Client: Which surface of the target does this nanobody cover? The target is an EndoU domain-containing protein from Bacillus cereus.

Target sequence: MRRNRLIGFELEIKVLQVCEVNPENGVYRAKVKVGDQVKGAPSTFFPNDWSRTEVLKAIEEAYGNARFQAGSSNAYIGVTSNGMKIRMFLTPNRKIILAFPIYKR

Starting nanobody: QVQLVETGGGLVQTGGSLRLSCKASGRTSSIAVMGWFRQAPGKERDFVAKIRWVNGYTTYADSVKGRFTISRDNASNMVYLLMNNLKPEDTAVYYCAAKDYSDPYIVYTDEYNYWGQGTQVTVSS

This is the structural model for those sequences.
Amino acid sequence: MRRNRLIGFELEIKVLQVCEVNPENGVYRAKVKVGDQVKGAPSTFFPNDWSRTEVLKAIEEAYGNARFQAGSSNAYIGVTSNGMKIRMFLTPNRKIILAFPIYKR
Amino acid sequence: QVQLVETGGGLVQTGGSLRLSCKASGRTSSIAVMGWFRQAPGKERDFVAKIRWVNGYTTYADSVKGRFTISRDNASNMVYLLMNNLKPEDTAVYYCAAKDYSDPYIVYTDEYNYWGQGTQVTVSS
């Protein structure tokens, strides 16, 4: 199984170490283990206190203004009303495959 | 690995105030969220308030907005619940809870890793 970004998929992920937490919005990066394999790069997560409904709402907001990321095959970046940037990977018919926040200060 | 101890419960008259305290000890550097829940006899445990540890962002249940205030003191690892204008329906056992970063299976849920033993709040008419 290829990489899975947390939303809409069941995956056995364990946090090994929190690397950074953005104090302004709570977005965080952590080293993770997927099954038996330590992922080579840290993963980025929505704020820990968000509900599933809050995550889906943020993705929907960002999707409404998402712009194609030049140089990618299917990546788009949108922005929520509160300024959170979300990277999304879309199918050709614009269905969201993956979405995660962009860690930035 | 985190222990939570609530204090400050008691008996208070309708319209009165109480401040609950929760001290966190142990591996507190991993705490992402702290919150308060309450359980009245014969009822399910209800969310009251939560605070995002890194920046103090707060969320409240609609039933307590404007009356209750959650706050924190990072230096002492304390969380407080100031309860004003108390009503008989606020009578419950109040629990402090914490969610840490190390368990991603409970991220984006109302499940919490650590719970205190609870403190009784009784609001008399």

Consultant: It covers a patch of loops, strands and helix around target N48 and D49. CDR1 rests on that pair, CDR2 reaches D49 and the stretch from V21 to N25, and CDR3 spreads over hydrophobic target residues including I13, V15, F46 and W50. Every structure and binding effect here is computed, and none is measured. Numbering is sequential along each chain, with no antibody scheme.

Client: The first candidate changes binder CDR3: P to G at position 104 and Y to L at position 108. What happens?

Consultant: It is a poorer predicted binder than the start, which remains the running best. Binder P104 lies against target I13, K14 and V15, while Y108 meets F46, W50 and V55 and hydrogen-bonds to the F46 backbone. The candidate cannot be placed reliably. Glycine may loosen the loop, and leucine lacks tyrosine's ring and hydroxyl, but their effects are inseparable here.

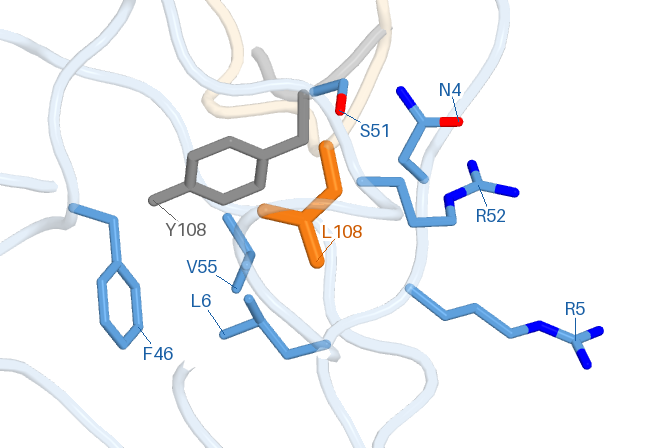
Y to L at position 108 near target F46, R52 and V55, with the old side chain gray, the new one orange and target residues blue. Here and below, any dashes link polar atoms that lie close in one sampled model; the text counts only contacts that most of the models share.

Client: What about R to K at position 52 in CDR2, with D to E at position 100 in CDR3?

Consultant: Predicted affinity decreases sharply. Binder R52 forms a salt bridge with target D49 and a hydrogen bond to the N25 backbone, whereas binder D100 only grazes N48. Both edits conserve charge, yet no dependable pose emerges. Lysine perhaps cannot span two partners as arginine's broad guanidinium group does.

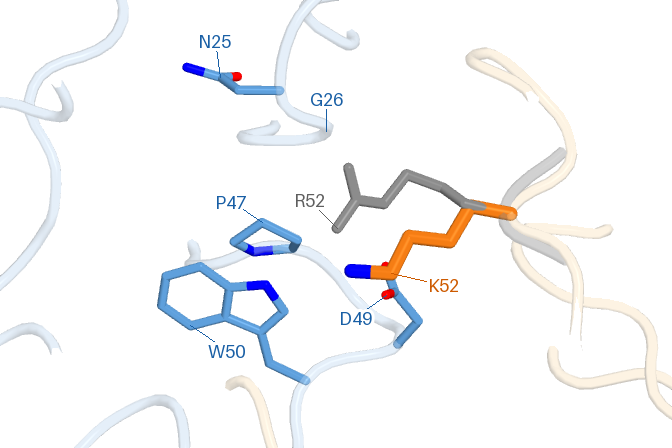
R to K at position 52, overlaid on the earlier design's pose, near target N25 and D49.

Client: And K to N at position 99, early in CDR3?

Consultant: That comes out far behind in the prediction. Binder K99 has only marginal contact with target N48, and the candidate's placement is uncertain. The edit is isolated, but the contacts do not explain its cost.

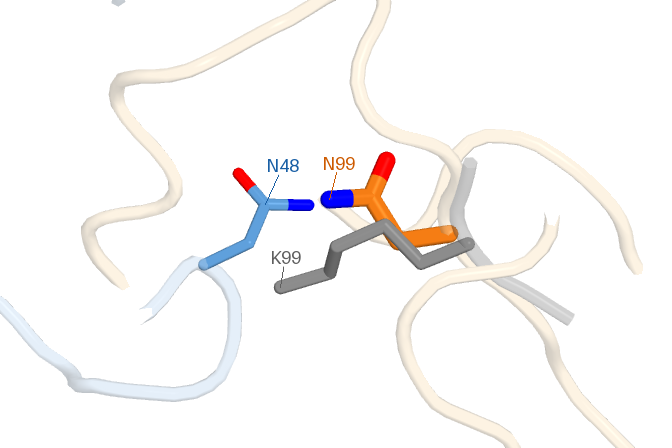
K to N at position 99 beside target N48.

Client: How does R to Q at position 52 fare with S to T at position 102 in CDR3?

Consultant: The modelled interface deteriorates greatly, leaving no trustworthy pose. Neutral glutamine cannot reproduce arginine's salt bridge to target D49. That seems the likelier cause, since binder S102 merely brushes target V15, though threonine could contribute.

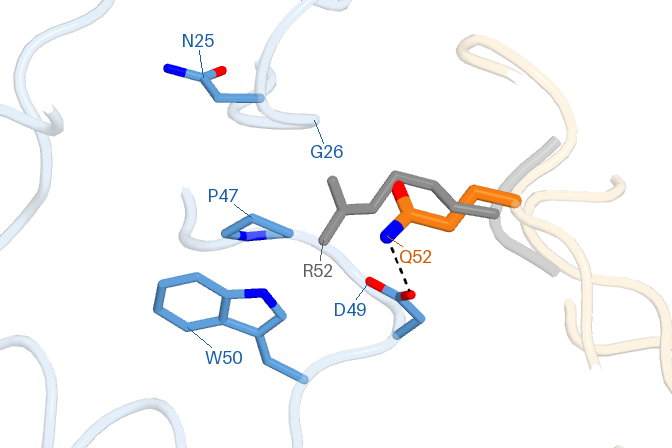
R to Q at position 52 near target N25, P47 and D49.

Client: Suppose the edits are Y to E at position 57 in CDR2 and S to D at position 102?

Consultant: The pair is predicted to be very harmful. Binder Y57 and S102 sit at the fringes of target D49 and V15, respectively, and their replacements cannot be located confidently. New negative charges beside an acid and a hydrophobic side chain may be unwelcome.

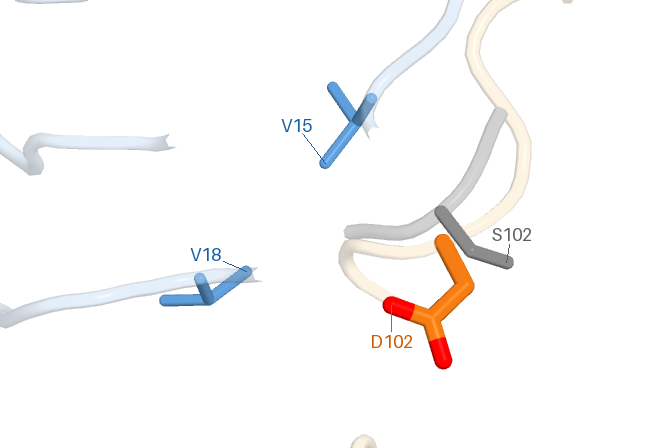
S to D at position 102 near target V15 and V18.

Client: What of S to N at position 102 with I to Y at position 106, both in CDR3?

Consultant: This is a better predicted binder and becomes the running best, carrying both edits forward. Binder N102 skims target V15 as serine does, and neither residue at 106 keeps a steady target contact. Binder Y105 loses its packing with target E12, as does V107 with N48. The contacts leave the gain unexplained.

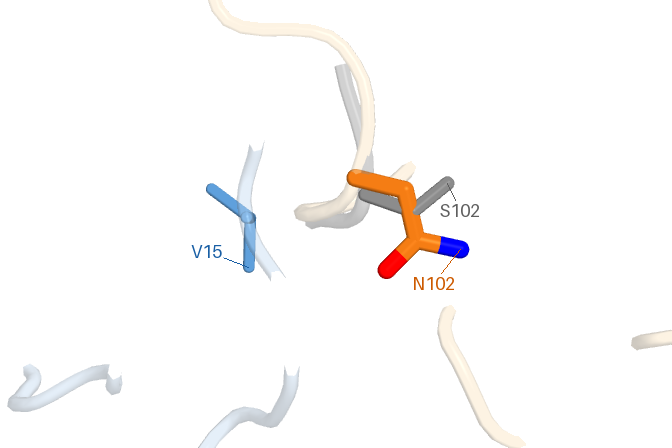
S to N at position 102 beside target V15.

Client: What follows from R to V at position 52 and Y to V at position 105 in CDR3?

Consultant: Predicted affinity decreases steeply. In the running best, binder R52 links target N25 and D49, and Y105 leans on target R3. Short, nonpolar valines would remove the salt bridge and the aromatic surface, although there is no reliable new pose to inspect.

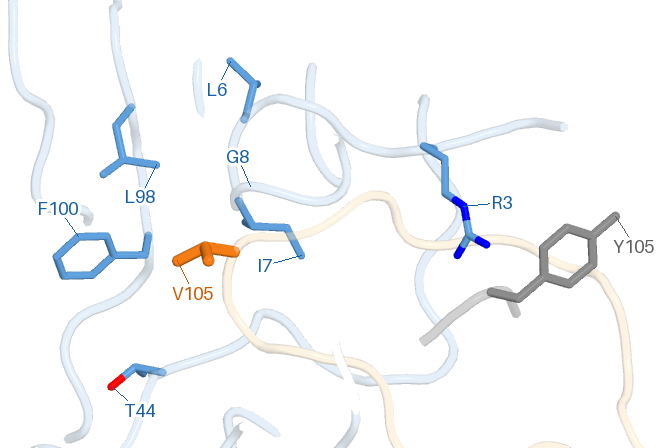
Y to V at position 105, overlaid on the earlier design's pose, near target R3, L6 and I7.

Client: And N to V at position 55 in CDR2, plus D to V at position 100?

Consultant: That makes a much poorer predicted binder, with no convincing placement. Binder N55 hydrogen-bonds to the target P23 backbone, which a valine side chain cannot do. Binder D100 hardly meets target N48, but losing its charge might also matter.

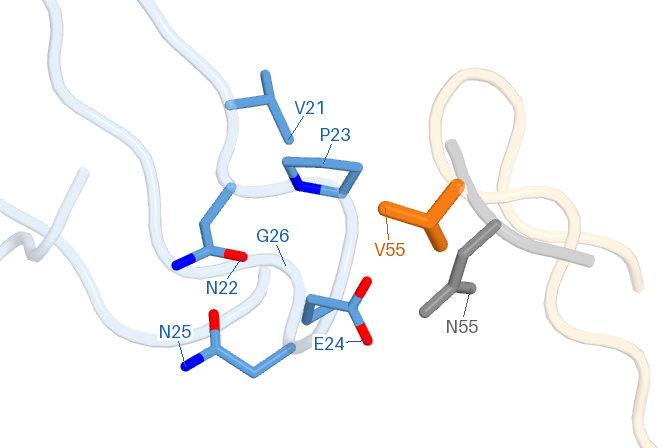
N to V at position 55 near target P23, E24 and N25.

Client: How about Y to L at position 105 and Y to F at position 108?

Consultant: The candidate falls far behind in the prediction, and its pose is unresolved. Binder Y105 otherwise contacts target R3, while Y108 nestles among I7, F46, W50 and V55. Phenylalanine keeps the ring but drops the hydroxyl, possibly costing the hydrogen bond to the F46 backbone.

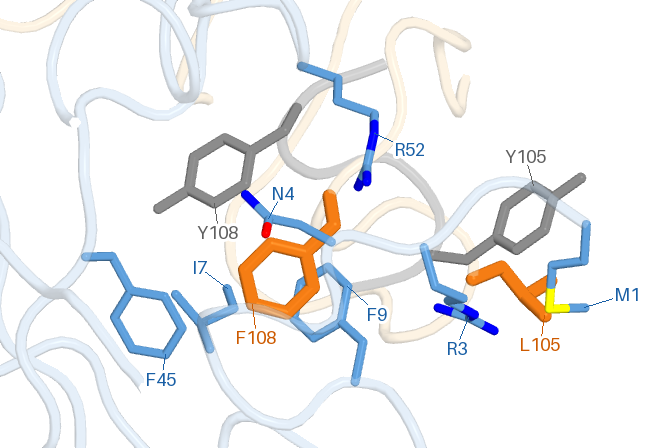
Y to F at position 108 and Y to L at position 105, overlaid on the earlier design's pose, near target R3, I7 and F45.

Client: What if Y to L at position 105 comes with T to S at position 109, also in CDR3?

Consultant: The modelled interface deteriorates. Leucine gives up tyrosine's contact with target R3 and finds no steady substitute, while either residue at 109 just grazes target W50. The milder loss suggests that phenylalanine at 108 adds to the previous candidate's damage.

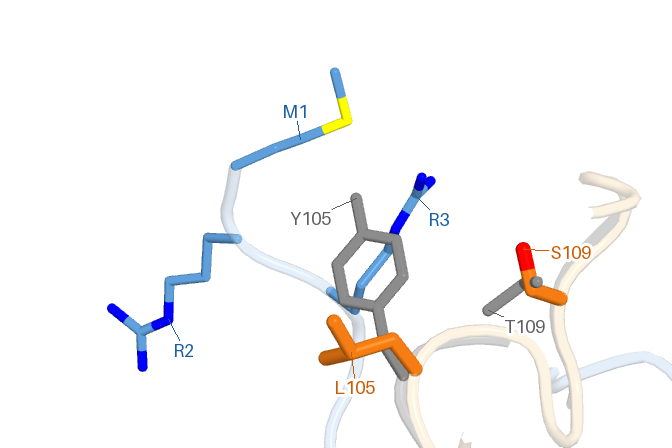
Y to L at position 105 and T to S at position 109, with target M1, R2 and R3.

Client: Consider K to H at position 50 in CDR2, with P to G at position 104.

Consultant: Together they are predicted to be strongly harmful. Binder K50 hydrogen-bonds to the target D49 backbone, and P104 rests against I13. The new contacts are uncertain, but histidine may lack lysine's reach, and glycine removes proline's rigidity and hydrophobic ring.

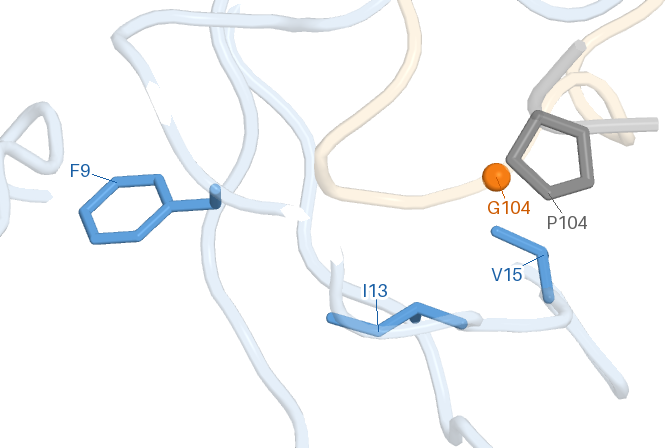
P to G at position 104 near target F9, I13 and V15.

Client: What does E to D at position 111 in CDR3 do?

Consultant: Predicted affinity increases, and D111 joins the running best. Neither acid contacts the target consistently, so the interface offers no direct explanation. The shorter side chain might influence how CDR3 settles.

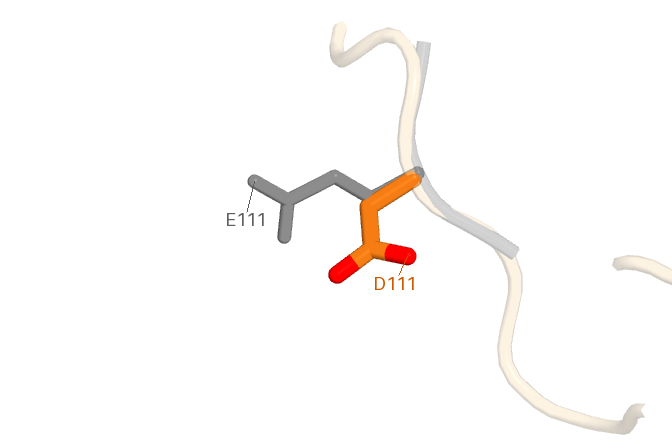
E to D at position 111, with no target residue close enough to draw.

Client: And N to V at position 55 with V to L at position 107 in CDR3?

Consultant: It is a far poorer predicted binder, without a credible pose. Binder N55 touches target P23 and bonds to its backbone, while V107 uses its own backbone to bond to target N4. Leucine could in principle keep that bond, so suspicion falls on valine at 55, though it is not isolated.

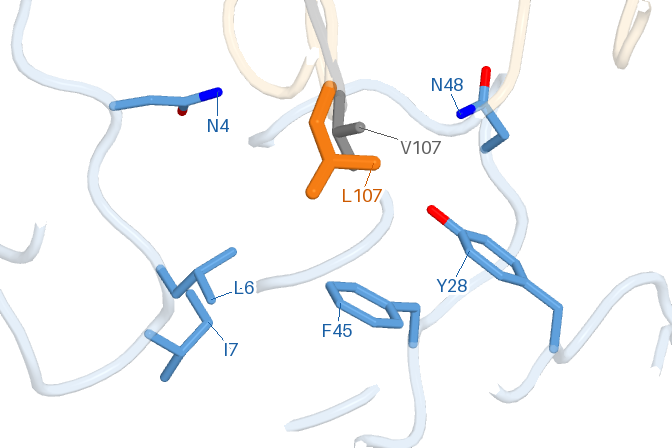
V to L at position 107 near target N4, Y28 and F45.

Client: How about V to T at position 33 in CDR1, with V to Y at position 107?

Consultant: The modelled interface improves, and both edits enter the running best. Threonine, similar in shape to valine, keeps the contact with target D49 and adds a hydrogen bond to N48. Binder Y107 retains the backbone bond to target N4, lies against Y28 and F45, and hydrogen-bonds to Y28. Target N48 also gains packing from binder K99 and a bond from the D100 backbone. Either edit, or both, could account for the gain.

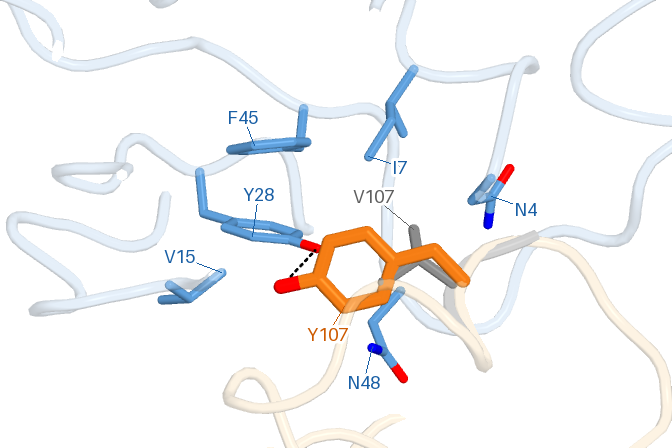
V to Y at position 107 near target N4, Y28 and F45.

Client: What happens with D to H at position 100 and D to S at position 103 in CDR3?

Consultant: Predicted affinity decreases greatly. Binder H100 keeps the backbone bond to target N48, but S103 loses aspartate's salt bridge with target R2 and only skims I13 and V15. Neighbouring P104 lets go of target N4, I13 and V15. Gains elsewhere, including a salt bridge from binder K50 to target E54, apparently cannot compensate.

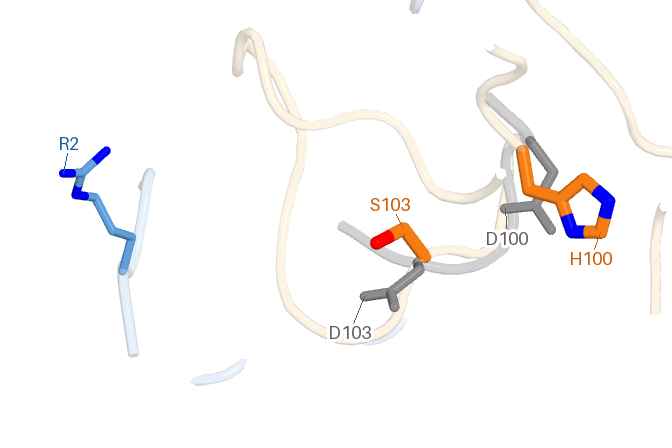
D to H at position 100 and D to S at position 103, with target R2.

Client: And V to I at position 54 in CDR2, with D to S at position 103?

Consultant: This comes out behind in the prediction. Isoleucine covers target V21 and P23 just as valine does, while serine forfeits the R2 salt bridge. The pose shifts: binder P104 leaves target N4 and I13, and Y105 leaves R2, although binder T33, K50 and K99 gain polar contacts.

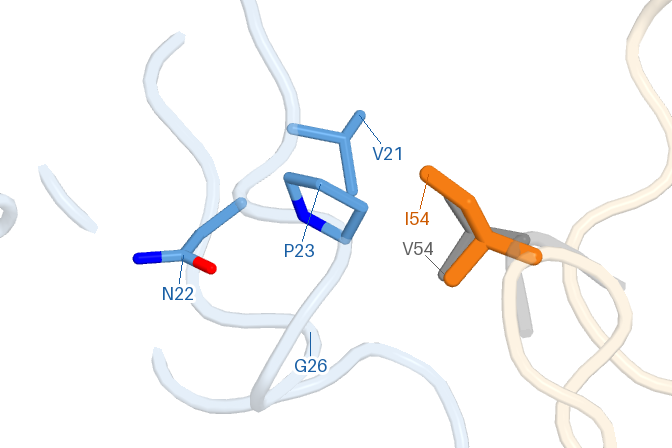
V to I at position 54 near target V21 and P23.

Client: What about D to S at position 103 alone?

Consultant: It is predicted to be very harmful. The bridge to target R2 disappears, the pose shifts, and binder P104 and Y105 lose those same contacts, despite K50 reaching target E54. Aspartate therefore seems to anchor this part of CDR3. Isoleucine at 54 may soften the loss in the previous candidate, though its contacts do not show how.

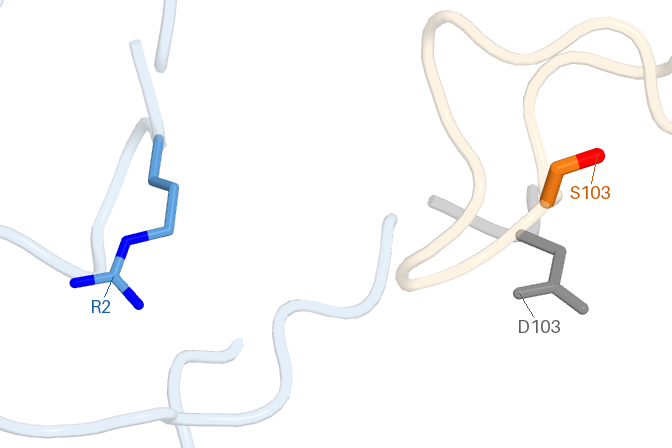
D to S at position 103 beside target R2.

Client: Which design is best overall?

Consultant: The one combining V to T at position 33, S to N at position 102, I to Y at position 106, V to Y at position 107 and E to D at position 111. It is a far better predicted binder than the start, with moderate confidence in its modelled interface.

Its sequence: QVQLVETGGGLVQTGGSLRLSCKASGRTSSIATMGWFRQAPGKERDFVAKIRWVNGYTTYADSVKGRFTISRDNASNMVYLLMNNLKPEDTAVYYCAAKDYNDPYYYYTDDYNYWGQGTQVTVSS

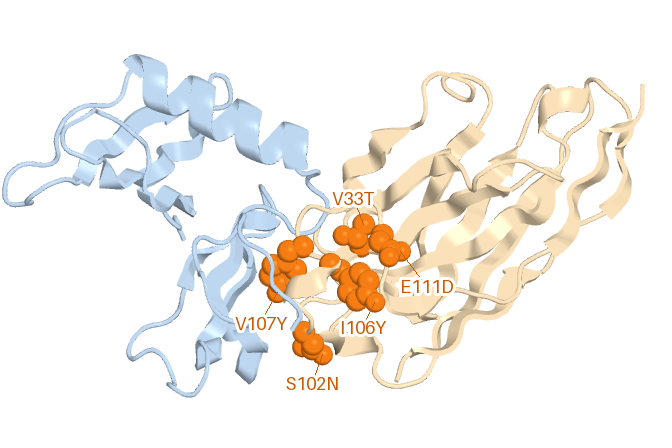
The whole final complex, with the target pale blue, the binder pale orange and side chains that differ from the start as orange spheres.

Client: So what does this target want from a binder?

Consultant: The predictions favor polar partners around target N48 and D49: a small hydroxyl side chain at binder position 33, lysine at 50 and 99, and arginine at 52. Near target P23, they favor hydrophobic valine at 54 and hydrogen-bonding asparagine at 55.

In CDR3, they favor an acid at 103 facing target R2, proline at 104 against I13 and V15, and tyrosines that supply broad contact. Binder Y101 covers target V18, V21 and Y28, Y105 meets R2, Y107 reaches Y28 and F45, and Y108 sits among F46, W50 and V55. Binder N102, Y106 and D111 accompany predicted gains without a clear contact explanation.

The predictions argue most directly against asparagine at 99 and serine at 103. From paired edits, and so less firmly, they also discourage replacing binder R52, N55, Y105 or Y108, putting glycine at 104, or adding acids at 57 and 102 together.